# Replacements in a minibinder against an amidohydrolase-related protein

The target is an amidohydrolase-related domain-containing protein from Alphaproteobacteria.

Target sequence: MHPFGFTDGARLRPFFMHNCVGQPLEEQIAVTHLIFGGVLDRHPGIKICIAHGGGYFPYYAGRMDHSWEYRPELRDKISRPPSEYLGELYYDTVVFRPDQLQYLVDMVGVDRVMMGTDYPFDMQEFEPVAFVESTTKLTAAERKKILGGTAAALMRIG

Starting binder: SSFSDSARSLLSSLFVVADDEDELDDFLEDFFRVSGVNDPEDREPLRPPFRFMFDATQDYRRRYFS

All structures and binding changes here are a model's predictions for each variant, not measurements.

## D5P/R8Q/D19E

If the starting binder acquires D5P/R8Q/D19E, which way does binding move?

It is predicted to stay flat. Binder P5 rests against target G5, which D5 only grazes, and position 8 makes no lasting contact either way. E19 gains a salt bridge to target R156, but the binder shifts and its third helix loses packing on target M115, A151 and M155. Gains and losses may cancel. The starting binder remains the parent sequence, the best design so far, from which each variant is made.

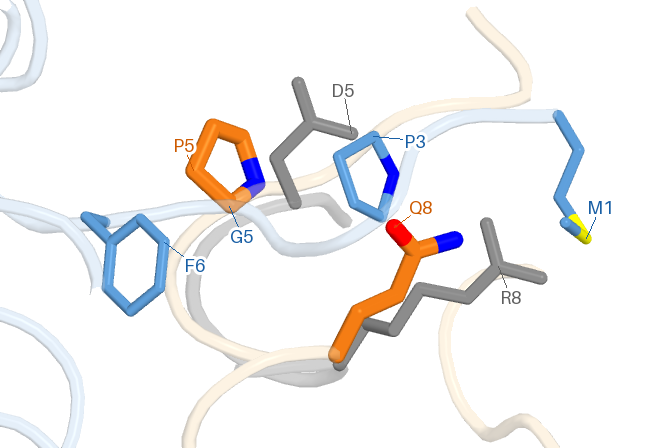
D5P and R8Q near target M1, P3, G5 and F6, with old side chains gray, new ones orange and target residues blue. Each close-up shows one of several predicted models, with close polar atoms joined by dashes; the discussion ignores those that don't recur across predictions.

## R8L/L10I

Is the R8L/L10I variant at least as good as the parent sequence?

Yes, it matches it in predicted binding, though a tie leaves the parent in place. Binder position 8 stays out of contact. L10 lies against target I29 and A30, whereas I10 only brushes A30. A new hydrogen bond from binder Y64 to target T117 may compensate, or the lost packing may matter little.

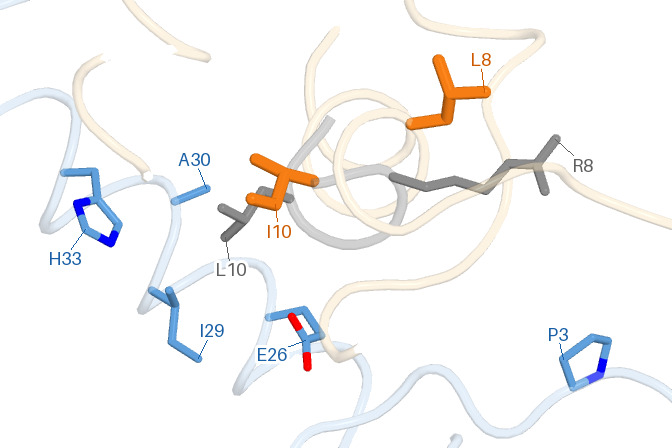
L10I and R8L with target P3, E26, I29, A30 and H33.

## S6A/A18P

With S6A/A18P, does the binder hold the target more firmly?

No, the modelled hold is weaker, and the variant is dropped. Binder position 6 loses a faint contact with target G5, while P18 skims target I46 just as alanine does. These contacts explain little. Proline restricts the backbone just past the binder's strand, which could account for the accompanying shift in pose.

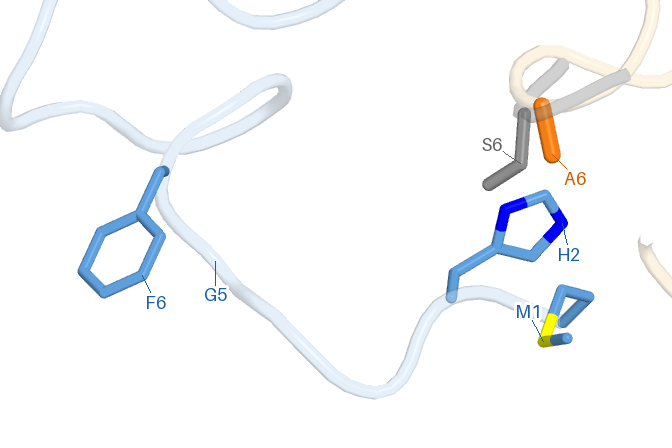
S6A near target M1, H2, G5 and F6.

## D5E/R63Q

What is D5E/R63Q likely to do to binding?

Little or nothing, by prediction, so the parent sequence stays. Binder D5 grazes target F4 and G5, and E5 keeps the charge and the touch on F4. Q63 gives up the arginine's glancing contact with target Y119. Neither position seems to have much to lose.

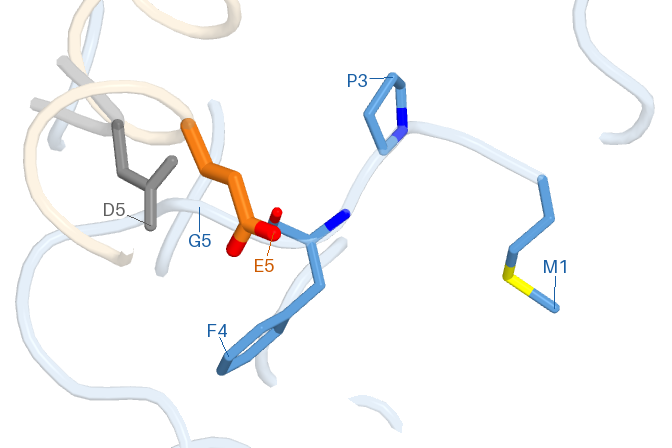
D5E beside target M1, P3, F4 and G5.

## D5Y/S13M/F65Y

Does D5Y/S13M/F65Y make the binder stickier?

No, it is computed to be about equally sticky and is not kept. Binder M13 retains the backbone hydrogen bond to target A51 and the packing on E27, and its longer side chain reaches target Q23. In the shifted pose, neither new tyrosine finds a steady partner, and binder F65's packing on target G148, A151 and A152 disappears. The changes may offset one another.

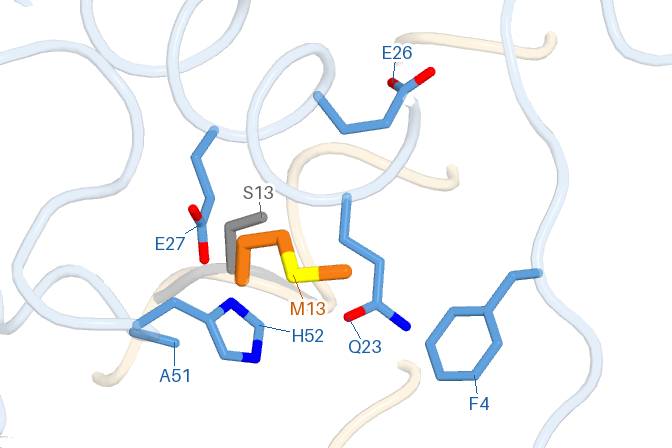
S13M among target Q23, E26, E27, A51 and H52.

## F15M/E23A

Suppose the parent sequence acquires F15M/E23A. Which way does binding go?

Upward, according to the prediction. On the binder's strand, M15 keeps the backbone hydrogen bond and packing with target C49, but meets target M114 in place of M155 as the pose adjusts. Flexible methionine may fit this nonpolar patch better than a rigid ring. In the second helix, A23 largely withdraws from target I46, removing a charge from beside a hydrophobic residue. Either replacement could be responsible, and both enter the parent sequence.

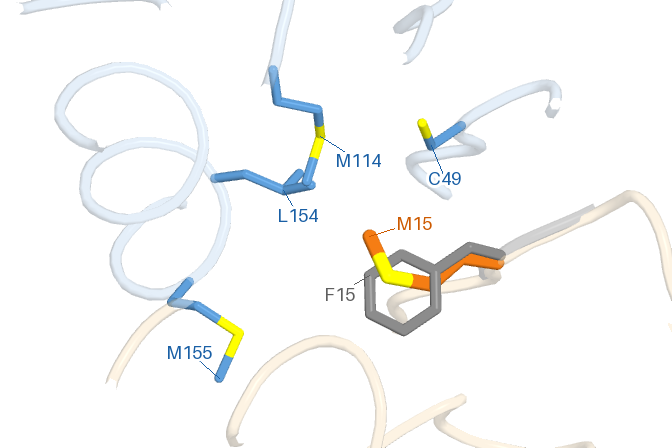
F15M with target C49, M114, L154 and M155.

## L14I/L24V

Does L14I/L24V clear the bar set by the new parent sequence?

No, its predicted binding falls short. Binder I14 adds target I50 to the existing contact with I48, and position 24 still only skims target I46. However, the binder moves, losing S13's hydrogen bond to target E27 and trading third-helix contacts with target M114 and M155's sequence-distant neighbor M115 for others. Both new side chains branch close to the backbone, which may disturb the fit. Neither is kept.

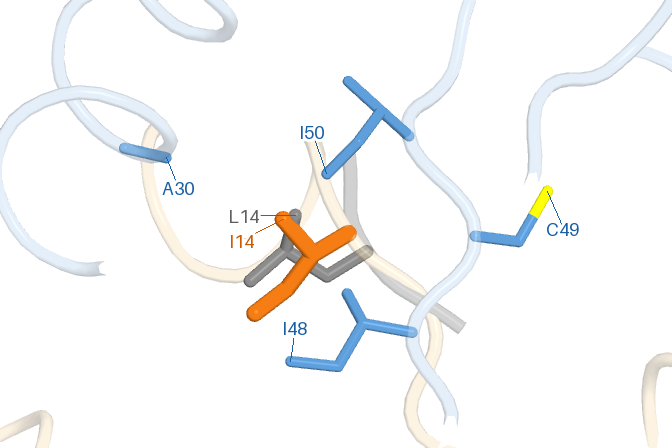
L14I with target A30, I48, C49 and I50.

## S6A/Y64N

Would S6A/Y64N give the binder a firmer grip?

No, the expected grip is about as firm as before, and the parent stands. Binder position 6 remains at the fringe, near target E26. The smaller N64 loses the tyrosine's packing on target M115, while binder V17 gains target M155 in the altered pose. An aromatic ring at position 64 appears dispensable.

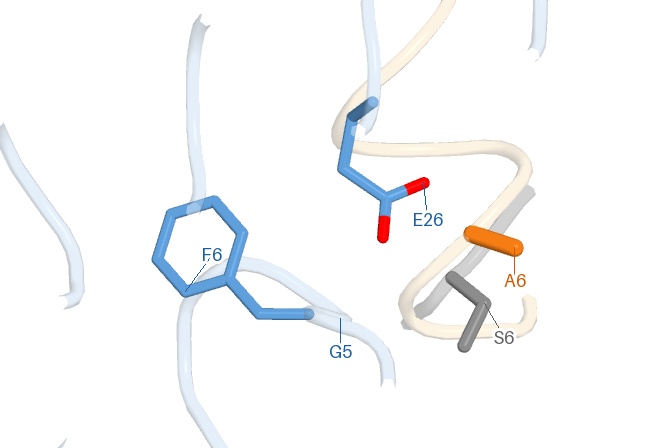
S6A near target G5, F6 and E26.

## D5E/Y60L

What effect is D5E/Y60L likely to have?

The prediction shows essentially none, so the parent is unchanged. Binder position 5 is out of contact with either acid. Y60 nestles against target M114 and M115 and hydrogen-bonds to the M115 backbone, and L60 does none of this. The contacts do not explain why that loss is tolerated, although the binder does reposition.

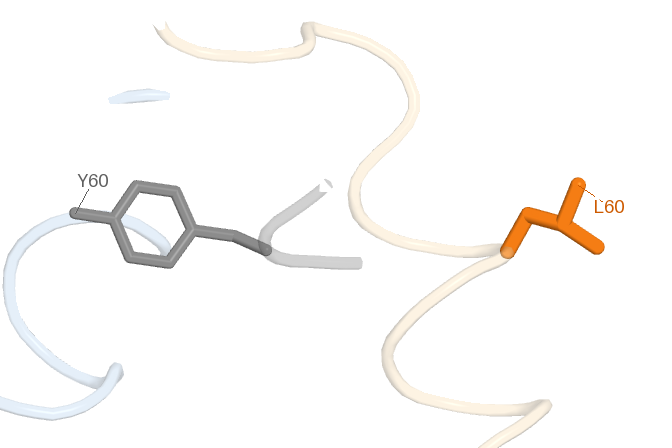
Y60L, with the old binder laid onto the new pose and no target residue near enough to draw.

## V17P/D30L/Y64Q

Is the binder stickier with V17P/D30L/Y64Q?

No, it is predicted to be far less sticky and is discarded. No reliable pose emerges, so only the parent's contacts offer clues. Binder V17 pairs its backbone with target K47, and proline, lacking an amide hydrogen, suits such strand pairing poorly. Leucine cannot reproduce binder D30's salt bridge to target R42 or hydrogen bond to target H43. These seem likelier causes than losing Y64's contact with target M115, a loss tolerated earlier.

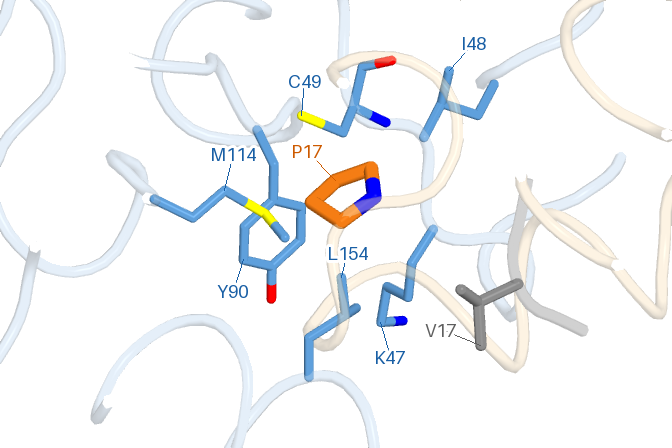
V17P laid onto the earlier pose, near target K47, I48, C49 and L154.

## S9N/V17S/D30E

Where does binding head if the parent sequence takes on S9N/V17S/D30E?

Sharply downward in the model, so the variant is set aside. Binder N9 gains a hydrogen bond to the target G5 backbone and packing on target F6 and E26, and E30 still engages target R42 and H43. S17 keeps the backbone bond to target K47 but loses valine's packing on target L154. That hydrophobic loss, or displacement by the longer E30, may outweigh the gains.

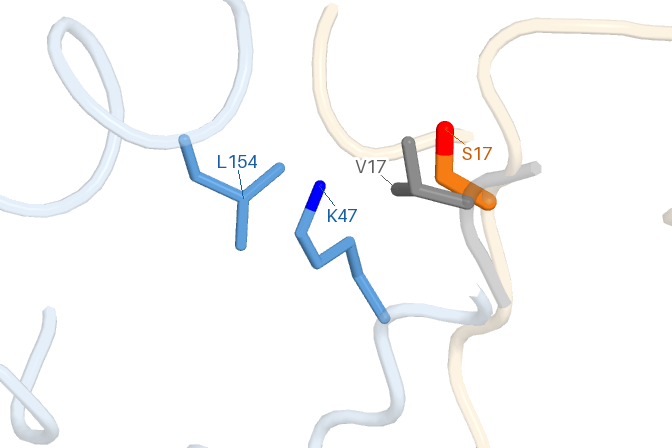
V17S beside target K47 and L154.

## L24F/F27L/F31E

Does L24F/F27L/F31E measure up to the parent sequence?

No, its computed binding falls far short, and it is dropped. The variant cannot be placed with confidence. In the parent, binder L24 only brushes target I46, but F27 fills a pocket of target L34, V39, H43, I46 and I48, and F31 covers target A30 and L34. Shrinking one ring to leucine and exchanging the other for a charge plausibly spoils this largely hydrophobic contact.

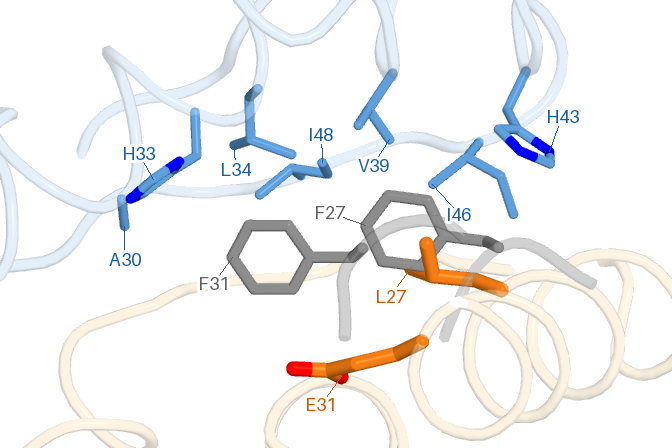
F27L and F31E laid onto the earlier pose, among target A30, L34, V39, H43, I46 and I48.

## D5P/R8Q/T57I

Does a binder carrying D5P/R8Q/T57I hold on more firmly?

Yes, far more firmly by prediction, and all three replacements join the parent sequence. Direct contacts do not explain it: none of the new residues steadily touches the target, and binder T57's packing on target M155 is lost. The binder resettles, with L14 against target A30 and R61 hydrogen-bonded to the target M155 backbone, so the benefit may be indirect. D5P/R8Q makes no difference earlier alongside D19E, which hints at T57I, but no variant isolates it.

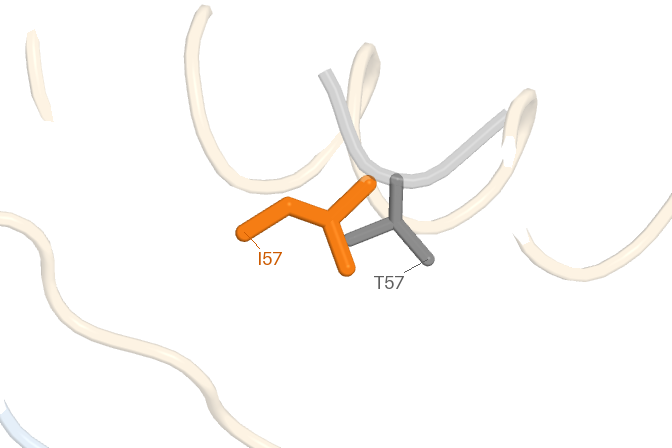
T57I, with the old binder laid onto the new pose and no target residue within drawing range.

## A18T/D30A

How is A18T/D30A likely to affect binding?

It is expected to diminish it greatly and is not kept. Binder T18 sits more snugly on target I46, but A30 loses the aspartate's bonds to target R42 and H43 and merely grazes target L34 and V39. Binder F27 also slips off target V39 and H43, suggesting that D30 helps hold the second helix in place.

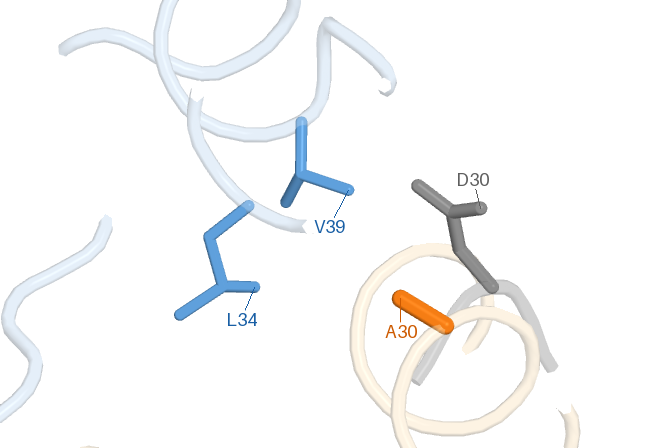
D30A near target L34 and V39, with the old binder laid onto the new pose.

## P5R/A23F

Does P5R/A23F help the binder stick?

No, it is modelled as much less sticky, and the parent stays. Binder R5, like P5, has no steady partner. F23 presses on target H43, G45 and I46, where alanine hardly reaches I46. The binder shifts, losing contacts from L14, V34 and R61 to target A30, H33 and M155, respectively. The bulky ring may pry it out of position, though losing the proline could also matter.

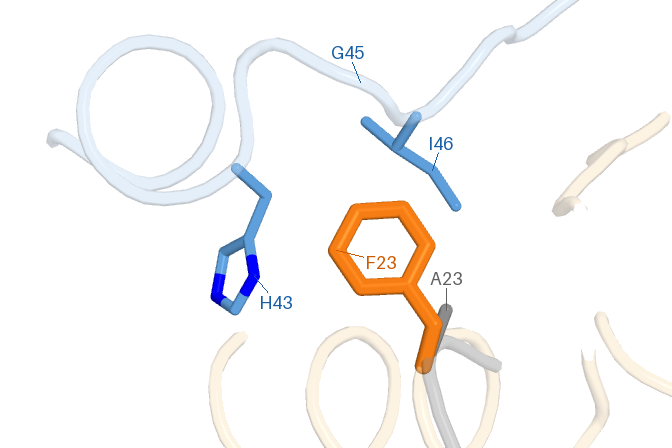
A23F against target H43, G45 and I46.

## A18N/D26F/F52M

If the parent sequence gains A18N/D26F/F52M, in which direction does binding move?

Steeply down, the model predicts, so the variant is rejected. Binder N18 makes fuller contact with target I46, position 26 still only skims target H43, and M52 loses a faint touch on target Y119. These small changes do not explain the drop. It may stem from the shifted pose, which parts binder M15 from target M114 and breaks binder R61's bond to target M155.

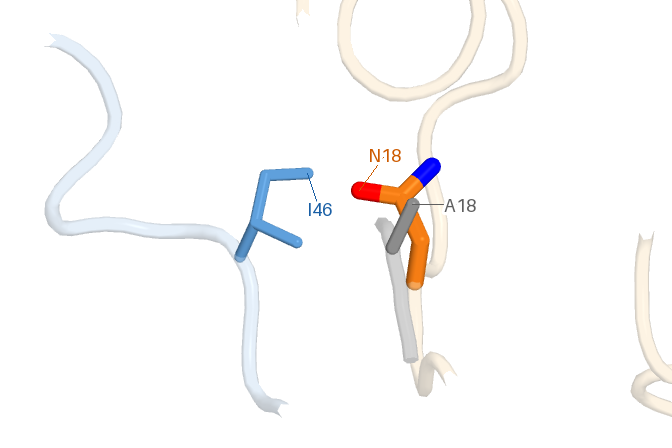
A18N beside target I46.

## F3V/M15T/V17W

Is F3V/M15T/V17W at least a match for the parent sequence?

No, it is predicted to bind less well and is left behind. Binder position 3 stays out of contact, and both strand positions keep their backbone bonds. Small, polar T15 loses methionine's packing on target C49, M114, F121 and L154. W17 spreads beyond target L154 to K47, C49 and M155, but apparently cannot make up the difference, or is itself too bulky.

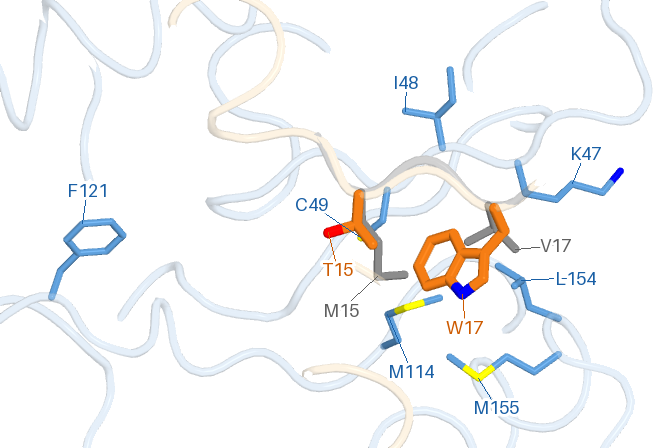
V17W and M15T with target K47, C49, M114, F121, L154 and M155.

## S6A/L10I/D19E

Would the binder grip more tightly with S6A/L10I/D19E?

No, the computed grip is about the same, and the parent is retained. Binder positions 6 and 10, previously out of contact, now meet target F4, A6 lightly and I10 more fully. Loop position 19 moves from target I157 to G158. These peripheral contacts seem to add little.

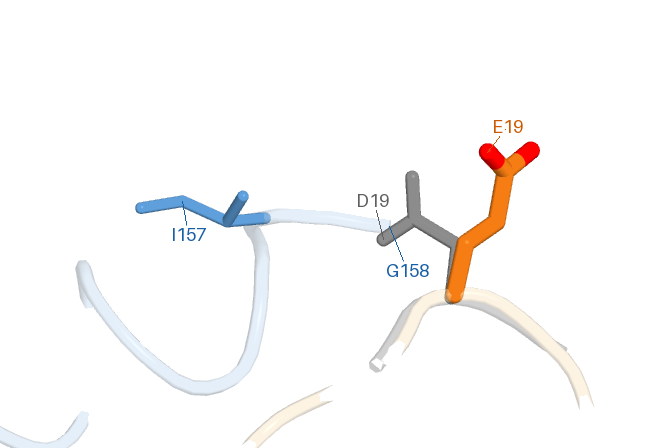
D19E near target I157 and G158.

## A18M/V34R

What is A18M/V34R likely to do to binding?

It is predicted to weaken it severely, leaving no dependable pose, and the variant is dropped. In the parent, binder A18 scarcely meets target I46, while V34 tucks against target H33, G37 and V39. Long, charged arginine probably fits that close site badly, although M18 may contribute.

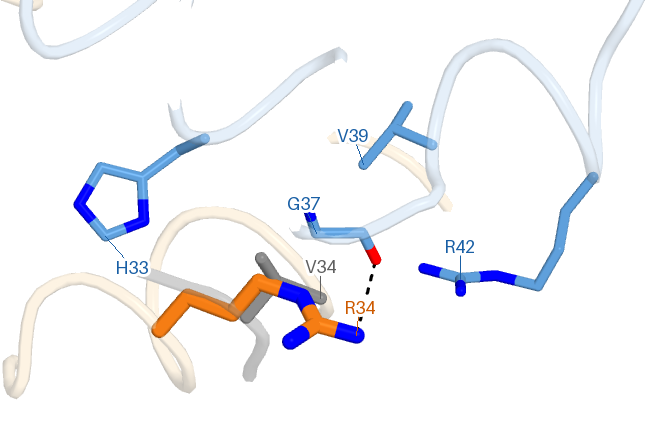
V34R with target H33, G37, V39 and R42.

## What this target wants from a binder

The best design overall carries D5P/R8Q/F15M/E23A/T57I and is predicted to bind far better than the starting binder, with a confidently modelled interface.

Final binder: SSFSPSAQSLLSSLMVVADDEDALDDFLEDFFRVSGVNDPEDREPLRPPFRFMFDAIQDYRRRYFS

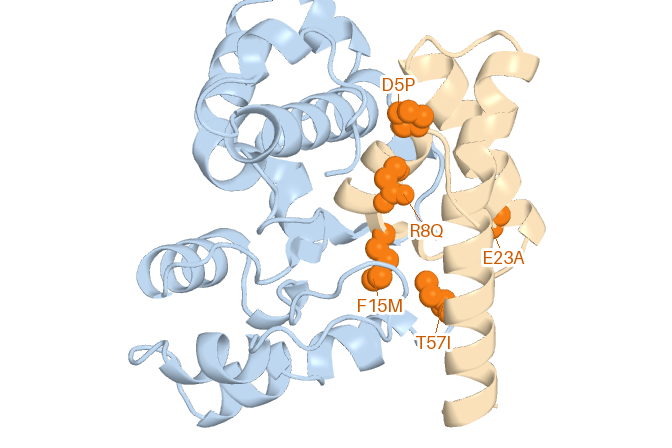
The final complex, with the target pale blue, the binder pale orange and side chains that differ from the start as orange spheres.

The predictions favor a binder whose backbone at positions 13, 15 and 17 pairs with target A51, C49 and K47. Nonpolar side chains appear to reinforce that pairing: methionine at 15 against target C49, M114, F121 and L154, valine at 17 against target L154, and leucine at 14 against target A30.

On the binder's second helix, they favor aromatic F27 and F31 over the hydrophobic surface around target L34, compact V34 beside target G37, and a small residue at 23. Aspartate at 30 complements target R42 and H43, and every variant replacing it fares far worse, even with glutamate. The favored design also keeps P5, Q8 and I57 together, despite their lack of direct contacts, while positions 10, 19, 60, 64 and 65 appear more forgiving.

The predictions argue against proline or small polar residues at the binder's hydrophobic strand positions, charge at 31 or 34, bulk at 23, and replacing A18. Because every variant combines replacements, these single-position preferences remain inferences. Across the variants, an added contact is a poor guide to predicted binding when the strand or second helix loses its own.